The target was [ribosomal protein bS18]-alanine N-acetyltransferase from Brevibacterium.

Target sequence: MRWWDIDRVAELDSVLFGADTWTPEFFWSQLASPVARMTIAVGPGDLLCGYVGVSVSGPQADILTIGTAPQAQGRGLGRRLLEHATDCARSAGAEVLHLEVAADNEPALGLYRSRGFEELGRRPGYYAGADAVVMRAFL

Starting minibinder sequence: QTRIYFEGNELHANIVAPDGRRRSRVFPFPRSPDLEANLEQLYEIGLAIASEVLALKAAAGPDSPAGKQLAEDVRRELRRLYRELRQ

The two are predicted to dock like this:
């Protein structure tokens, strides 16, 4: 991801997350961060298909955000983005990877469980209209 | 008025901070016939400017209208330079 990608990523993020959308300024701050890795997936004609952000701080990594364009959903892109972020975290020396996901996001929960993520707990009302499920995978 | 522009082999950034003070930066920008080399230079400079702008915005407070306007102006100016390089 380059900073000239931010506006189109932020637009997609607003479609996917509504009230929990990142601002363009927050995307900029992540690109400037020494511990964050922001990646986009593009299709034919430079079409934005998805994005993932991961932060690595010593032995711990966190999925910062992950999203797929509606027209690219259901084709395994979410899994590939997660695998990319996991590889970045492992290569940077992380031992664990954490994420948070809306409790009503069954497709994402299924994906994360299939990739070895286990639920650690929940944060009531963390998202608009949903609890957050906190999950961890060992790397 | 916040302005960011190319002049010769330089990129000039004239930023009006939230306190009204002007801040000027000049970055070397040796033009290349390779578009990707020029985009890489703009990318690195854009991050440097954004880091300074984020610090200025933080110092002005999270709800500062002047801080928000500065961040928006800088993003607009950098996007314009990106488009100029791609022409």

All structures and effects on binding described here were computed, and none was measured.

The first variant was Y43F, in the binder's first helix, where Y43 lay against target R2, W3 and W4 and made a backbone hydrogen bond to W3. Predicted affinity fell, and the starting design remained the baseline. The model could not place the variant on the target with confidence. Phenylalanine lacks only the tyrosine hydroxyl, and the original contacts did not explain why so small a change mattered here.

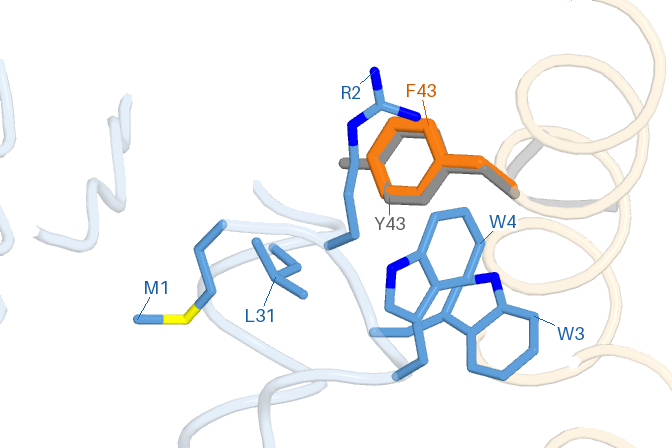
Y43F beside target M1, R2, W3, W4 and L31, with the old side chain in gray, the new one in orange and target residues in blue. Each close-up shows one of several predicted models, with close polar atoms joined by dashes; some don't hold up in repeat predictions, and the text doesn't count them.

In the binder's second helix, Y82V replaced a tyrosine that rested against target W4. This variant was less likely to bind, by the model, and was set aside. No reliable bound arrangement emerged. Valine is short and branches close to the backbone, so it probably could not cover the tryptophan as an aromatic ring did.

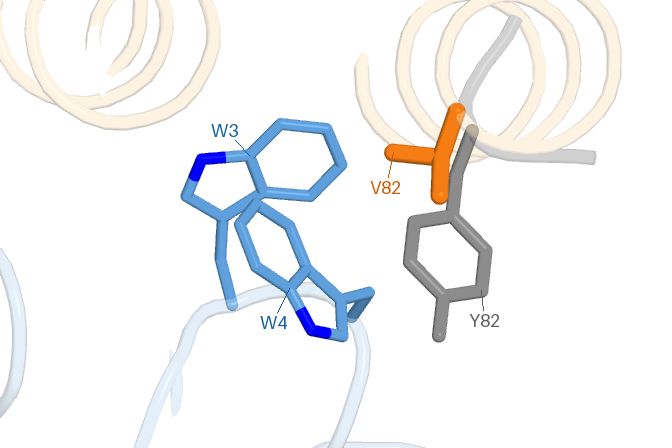
Y82V shown with target W3 and W4.

G46F put a ring on the first helix at a glycine that only grazed target W3 and W28. The replacement was predicted to be severely damaging and was not kept. Its position on the target was uncertain. The absence of a side chain may have let the helix approach the two tryptophans closely, leaving too little room for phenylalanine. A residue with little contact does not necessarily mark a cavity that can be filled.

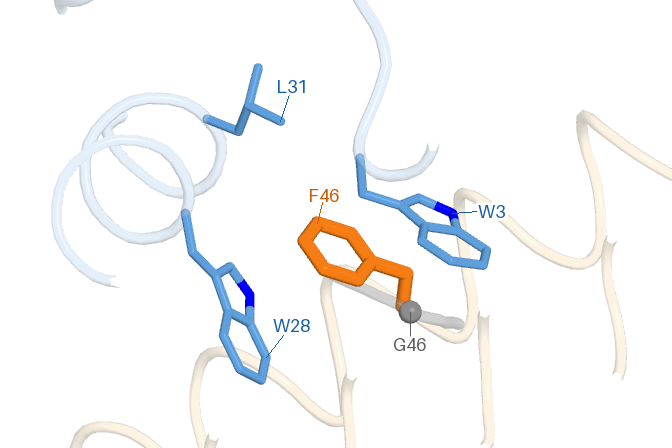
G46F shown with target W3, W28 and L31.

Farther along the same helix, L54V shortened a leucine that touched target S29. The result was inferior by the score, so L54 stayed. The model gave no dependable picture of the new contacts. Valine's shorter reach and weaker preference for helices could each have contributed, even though the position remained hydrophobic.

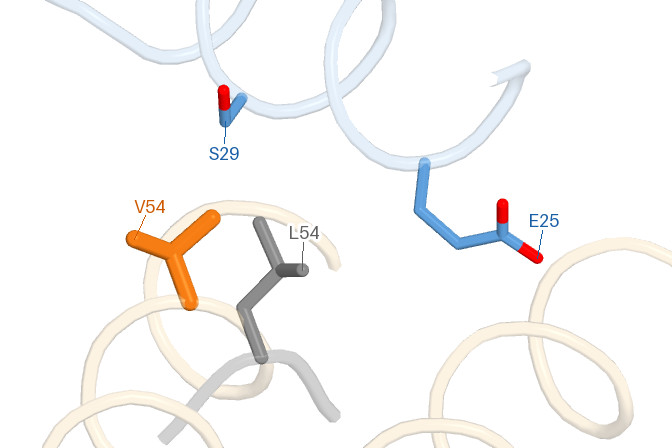
L54V shown with target E25 and S29.

The next variant, L47Q, altered a first-helix leucine that sat against target W3 and L31. Predicted affinity dropped, and the baseline was unchanged. The variant had no well-defined binding mode. Glutamine is roughly as large as leucine, but its polar amide was probably a poor partner for these largely nonpolar side chains, since burying an amide costs hydrogen bonds to water.

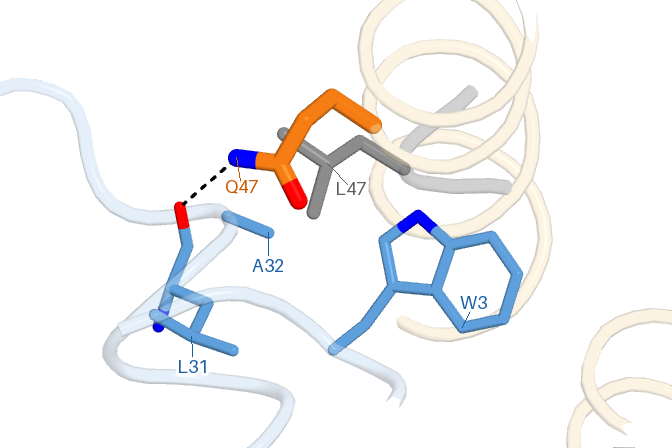
L47Q shown with target W3, L31 and A32.

L78W enlarged a second-helix leucine that contacted both W3 and W28 of the target. By the model, this variant was far less likely to bind, and it was dropped. No convincing complex was obtained. A side chain already meeting two bulky rings probably had little spare room, so the extra hydrophobic surface of tryptophan may have crowded them.

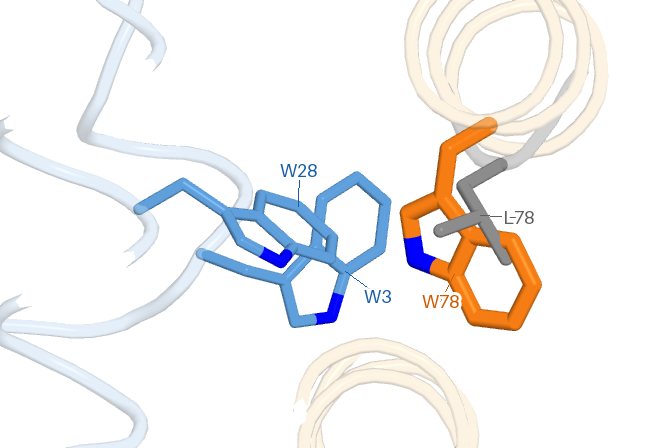
L78W shown with target W3 and W28.

With L47A, the binder leucine that lay against target W3 and L31 was cut back to a methyl side chain. Predicted affinity fell sharply, and L47 was retained. The variant's placement was unreliable. Alanine fared worse than glutamine had, which suggested that this position needed bulk as well as nonpolar character: glutamine supplied the first, alanine the second, and leucine both.

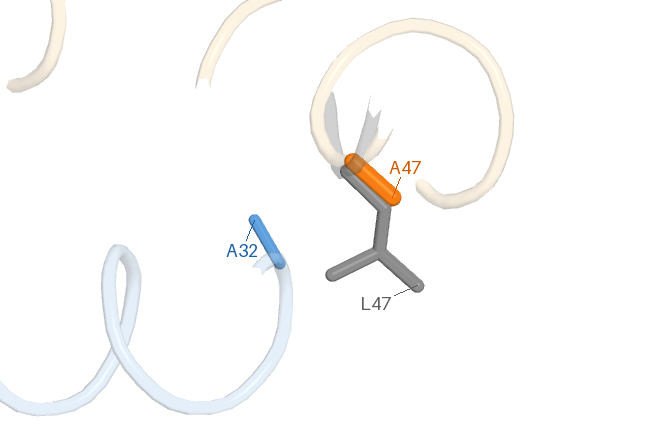
L47A shown with target A32, with the old binder superimposed on the new pose.

L78T introduced a small, polar residue at the binder leucine that bridged target W3 and W28. It was far inferior by the score and was discarded. Again, the new contacts could not be read with confidence. Threonine probably gave up much of the hydrophobic contact, and it is also less favorable in a helix. Taken with L78W, the result pointed to a space closely matched to leucine.

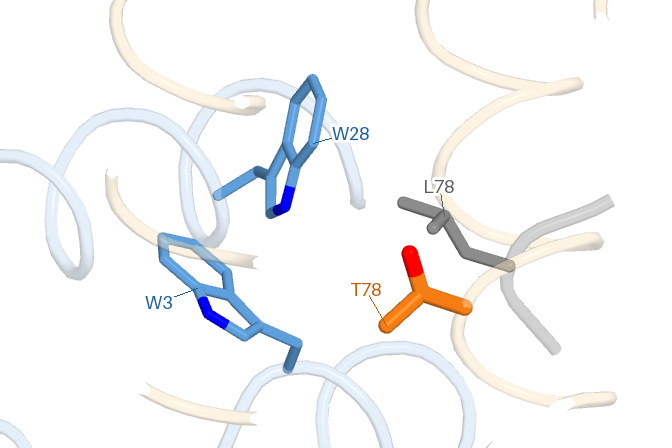
L78T shown with target W3 and W28.

A50M lengthened a first-helix alanine that touched target W28. Predicted affinity rose greatly, and this variant became the baseline. M50 still lay against W28, while binder L54 gained a contact with target E25. The long, flexible methionine probably covered more of the tryptophan ring than a methyl group could, and its polarizable sulfur is well suited to aromatic neighbors.

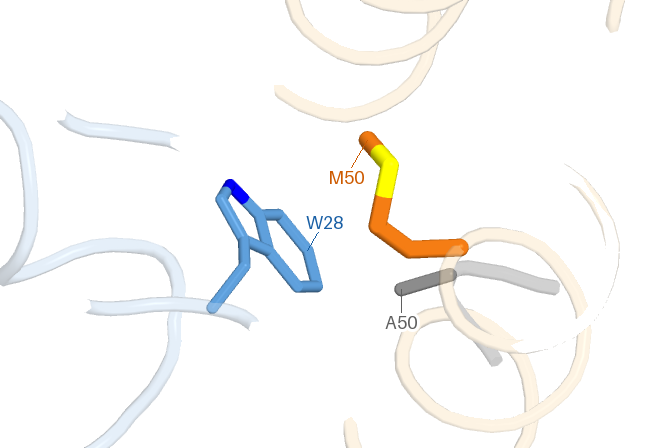
A50M shown with target W28.

On this baseline, M50L exchanged the binder methionine resting on target W28 for another hydrophobic residue of similar size. The replacement was predicted to be highly damaging, so M50 was kept. The model no longer settled on a trustworthy complex. Shape was the likely difference, since an unbranched methionine can bend along a ring where the forked end of leucine may collide with it.

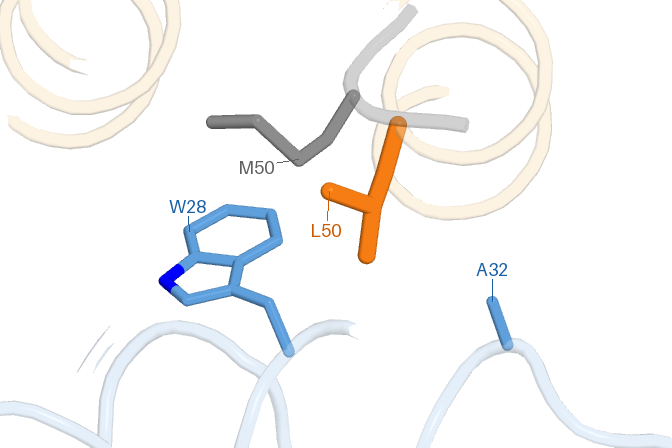
M50L shown with target W28 and A32.

I15F changed an isoleucine in the binder's second strand that had no consistent contact with the target. Predicted affinity was essentially unchanged, and the replacement was not carried forward. F15 made no steady contact either. The position probably lay too far from the interface for an added ring to matter.

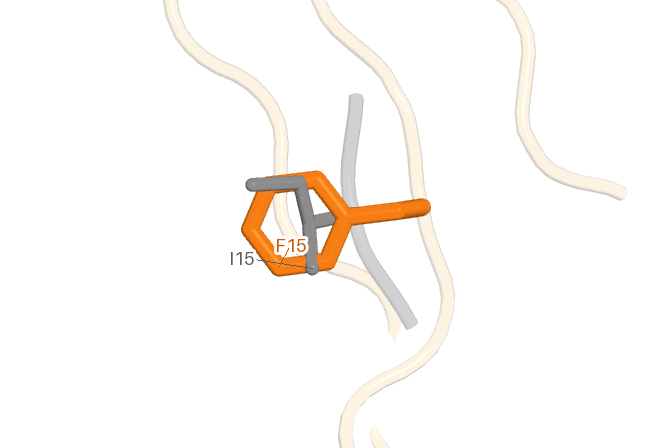
I15F, with no target residue close enough to be drawn.

Y43F was then made on the baseline containing M50, where binder Y43 still contacted target R2, W3 and W4 and formed its backbone hydrogen bond to W3. This time it was predicted to be tolerated, though with no clear gain the baseline kept Y43. F43 preserved all those interactions, and binder L42 picked up a backbone hydrogen bond to target W3. The hydroxyl appeared dispensable here, perhaps because M50 had steadied the interface. The same replacement can thus fare differently in different backgrounds.

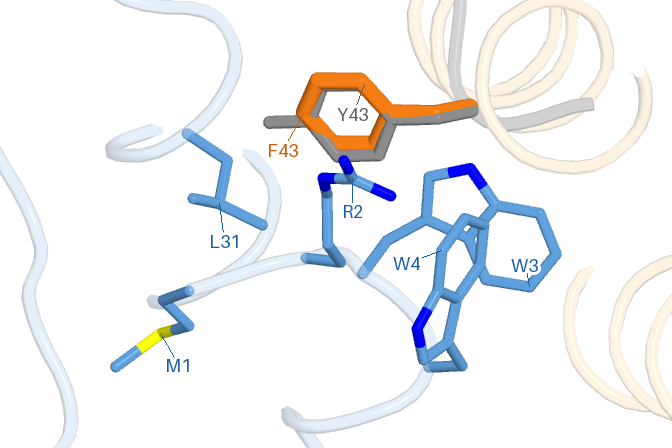
Y43F on the baseline containing M50, shown with target M1, R2, W3, W4 and L31.

A71Q extended a second-helix alanine that only brushed target E25. The variant was much less likely to bind, by the model, and A71 stayed. Q71 did make contact with E25, but binder L54 lost its contact with that residue, and binder R75 lost its contact with target P24. The longer side chain may have disturbed the fit of its neighbors, making the new contact a poor trade.

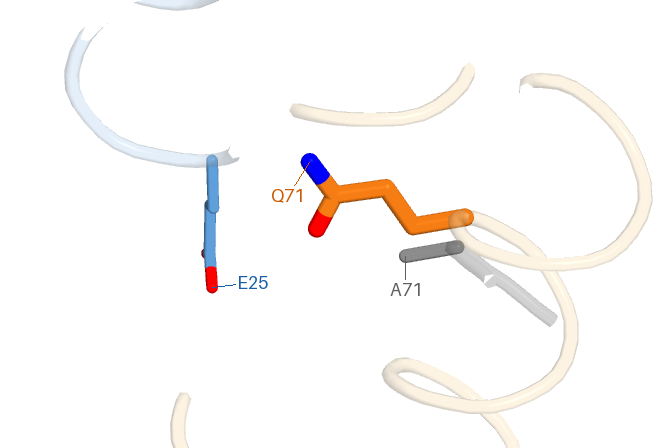
A71Q shown with target E25.

One helical turn away, R75H replaced an arginine that lay against target P24 and W28 and formed a salt bridge with E25. It was superior by the score and joined A50M in the baseline. H75 contacted target I6 and W28 and made hydrogen bonds to D7 and W28. Its compact ring, able both to donate and to accept hydrogen bonds, probably suited this partly polar spot well enough to outweigh the lost salt bridge.

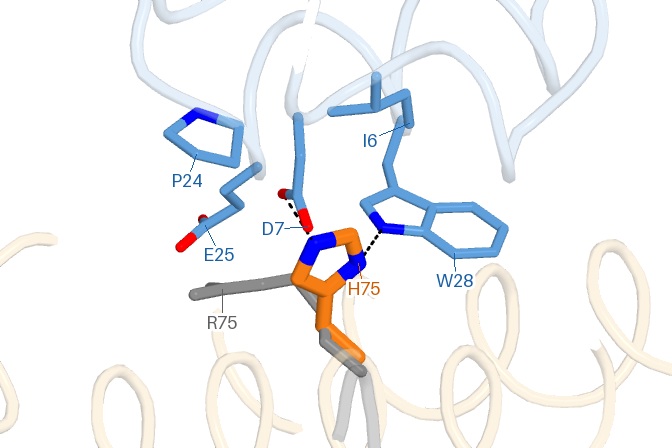
R75H shown with target I6, D7, P24, E25 and W28.

R79L changed another second-helix arginine, which touched target D7 and formed a salt bridge with it. The replacement was predicted to be advantageous and was added to the baseline. L79 left D7 and lay against target W3 and W4 instead. Covering these rings was probably worth more than the charge pair, since surface salt bridges compete with water. D7 also had a hydrogen-bonding partner in binder H75, which may have eased the exchange.

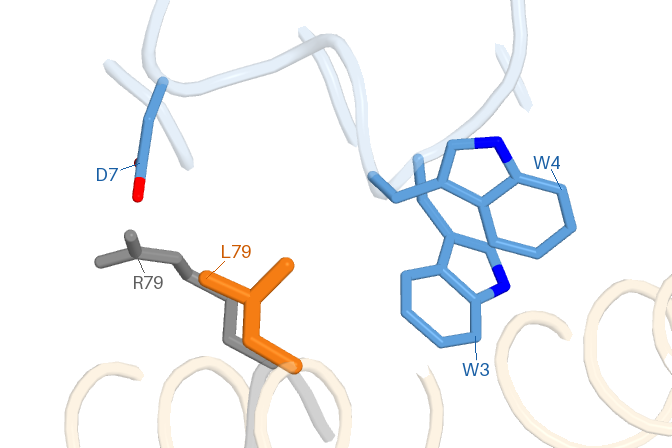
R79L shown with target W3, W4 and D7.

Y43E placed an acidic side chain where the binder's tyrosine met target R2, W3 and W4 and made a backbone hydrogen bond to W3. The variant was about level with the baseline by the score and was not adopted. E43 kept the hydrogen bond and the contacts with R2 and W4 but no longer packed against W3, while binder E36 gained a salt bridge with target R2. That charge pair may have offset the lost packing, and the backbone hydrogen bond did not appear to need an aromatic side chain.

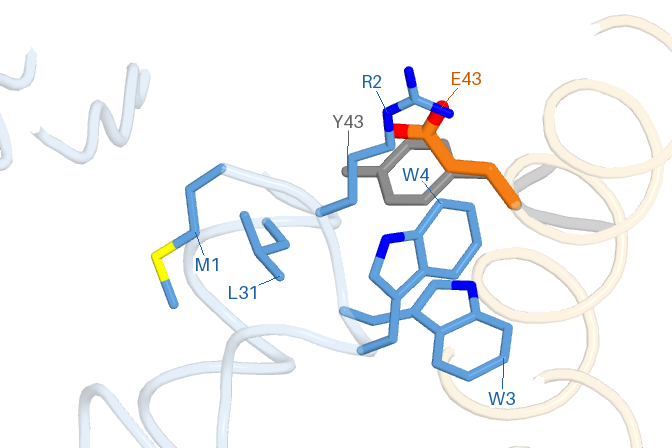
Y43E shown with target M1, R2, W3, W4 and L31.

S51M lengthened a first-helix serine that had only a glancing contact with target A32. Predicted affinity stayed about the same, so the baseline retained S51. M51 reached both W28 and A32 of the target, and the contacts alone did not explain why this brought no benefit. Possibly the extra packing only repaid the cost of holding a flexible side chain in place.

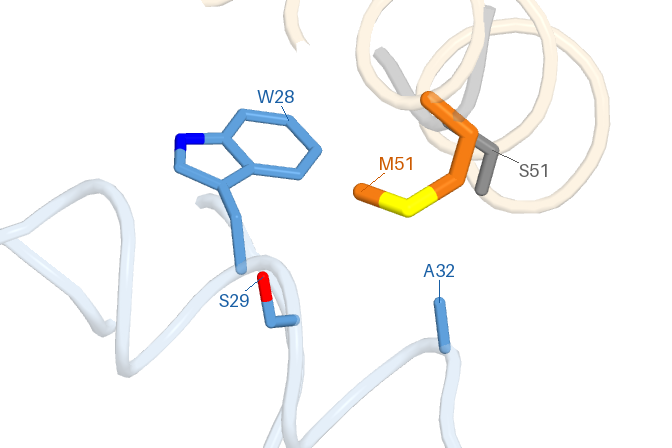
S51M shown with target W28, S29 and A32.

The best design overall was A50M/R75H/R79L. By the model, it was far more likely to bind than the starting design, and its interface was predicted with confidence.

Final sequence: QTRIYFEGNELHANIVAPDGRRRSRVFPFPRSPDLEANLEQLYEIGLAIMSEVLALKAAAGPDSPAGKQLAEDVHRELLRLYRELRQ

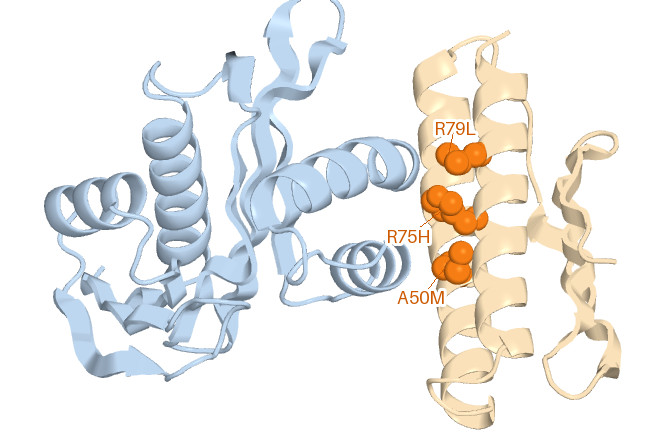
The whole final complex, with the target in pale blue, the binder in pale orange and the side chains of A50M/R75H/R79L as orange spheres.

The predictions favored a binder that covered three target tryptophans, W3, W4 and W28, with well-fitted, mostly nonpolar side chains from two helices. Binder L39, L42, Y43, L79 and Y82 gathered around the W3 and W4 pair, while L47 and L78 each spanned W3 and W28. Beside target W28, the preferred residues were a flexible methionine at binder position 50 and a histidine at 75 that hydrogen-bonded to both W28 and D7. Leucine was the best residue tried at 47, 54, 78 and 79, and tyrosine was preferred to valine at 82. In the improved backgrounds, position 43 accepted phenylalanine or glutamate with its backbone hydrogen bond intact.

The predictions argued against adding bulk at binder G46, A71 or L78, putting a branched leucine at 50, shortening L54, or making L47 or L78 smaller or polar. Larger hydrophobic residues at 15 and 51 brought no clear gain. In these models, a close fit around the target's tryptophans counted for more than hydrophobic bulk alone or the original salt bridges from binder positions 75 and 79.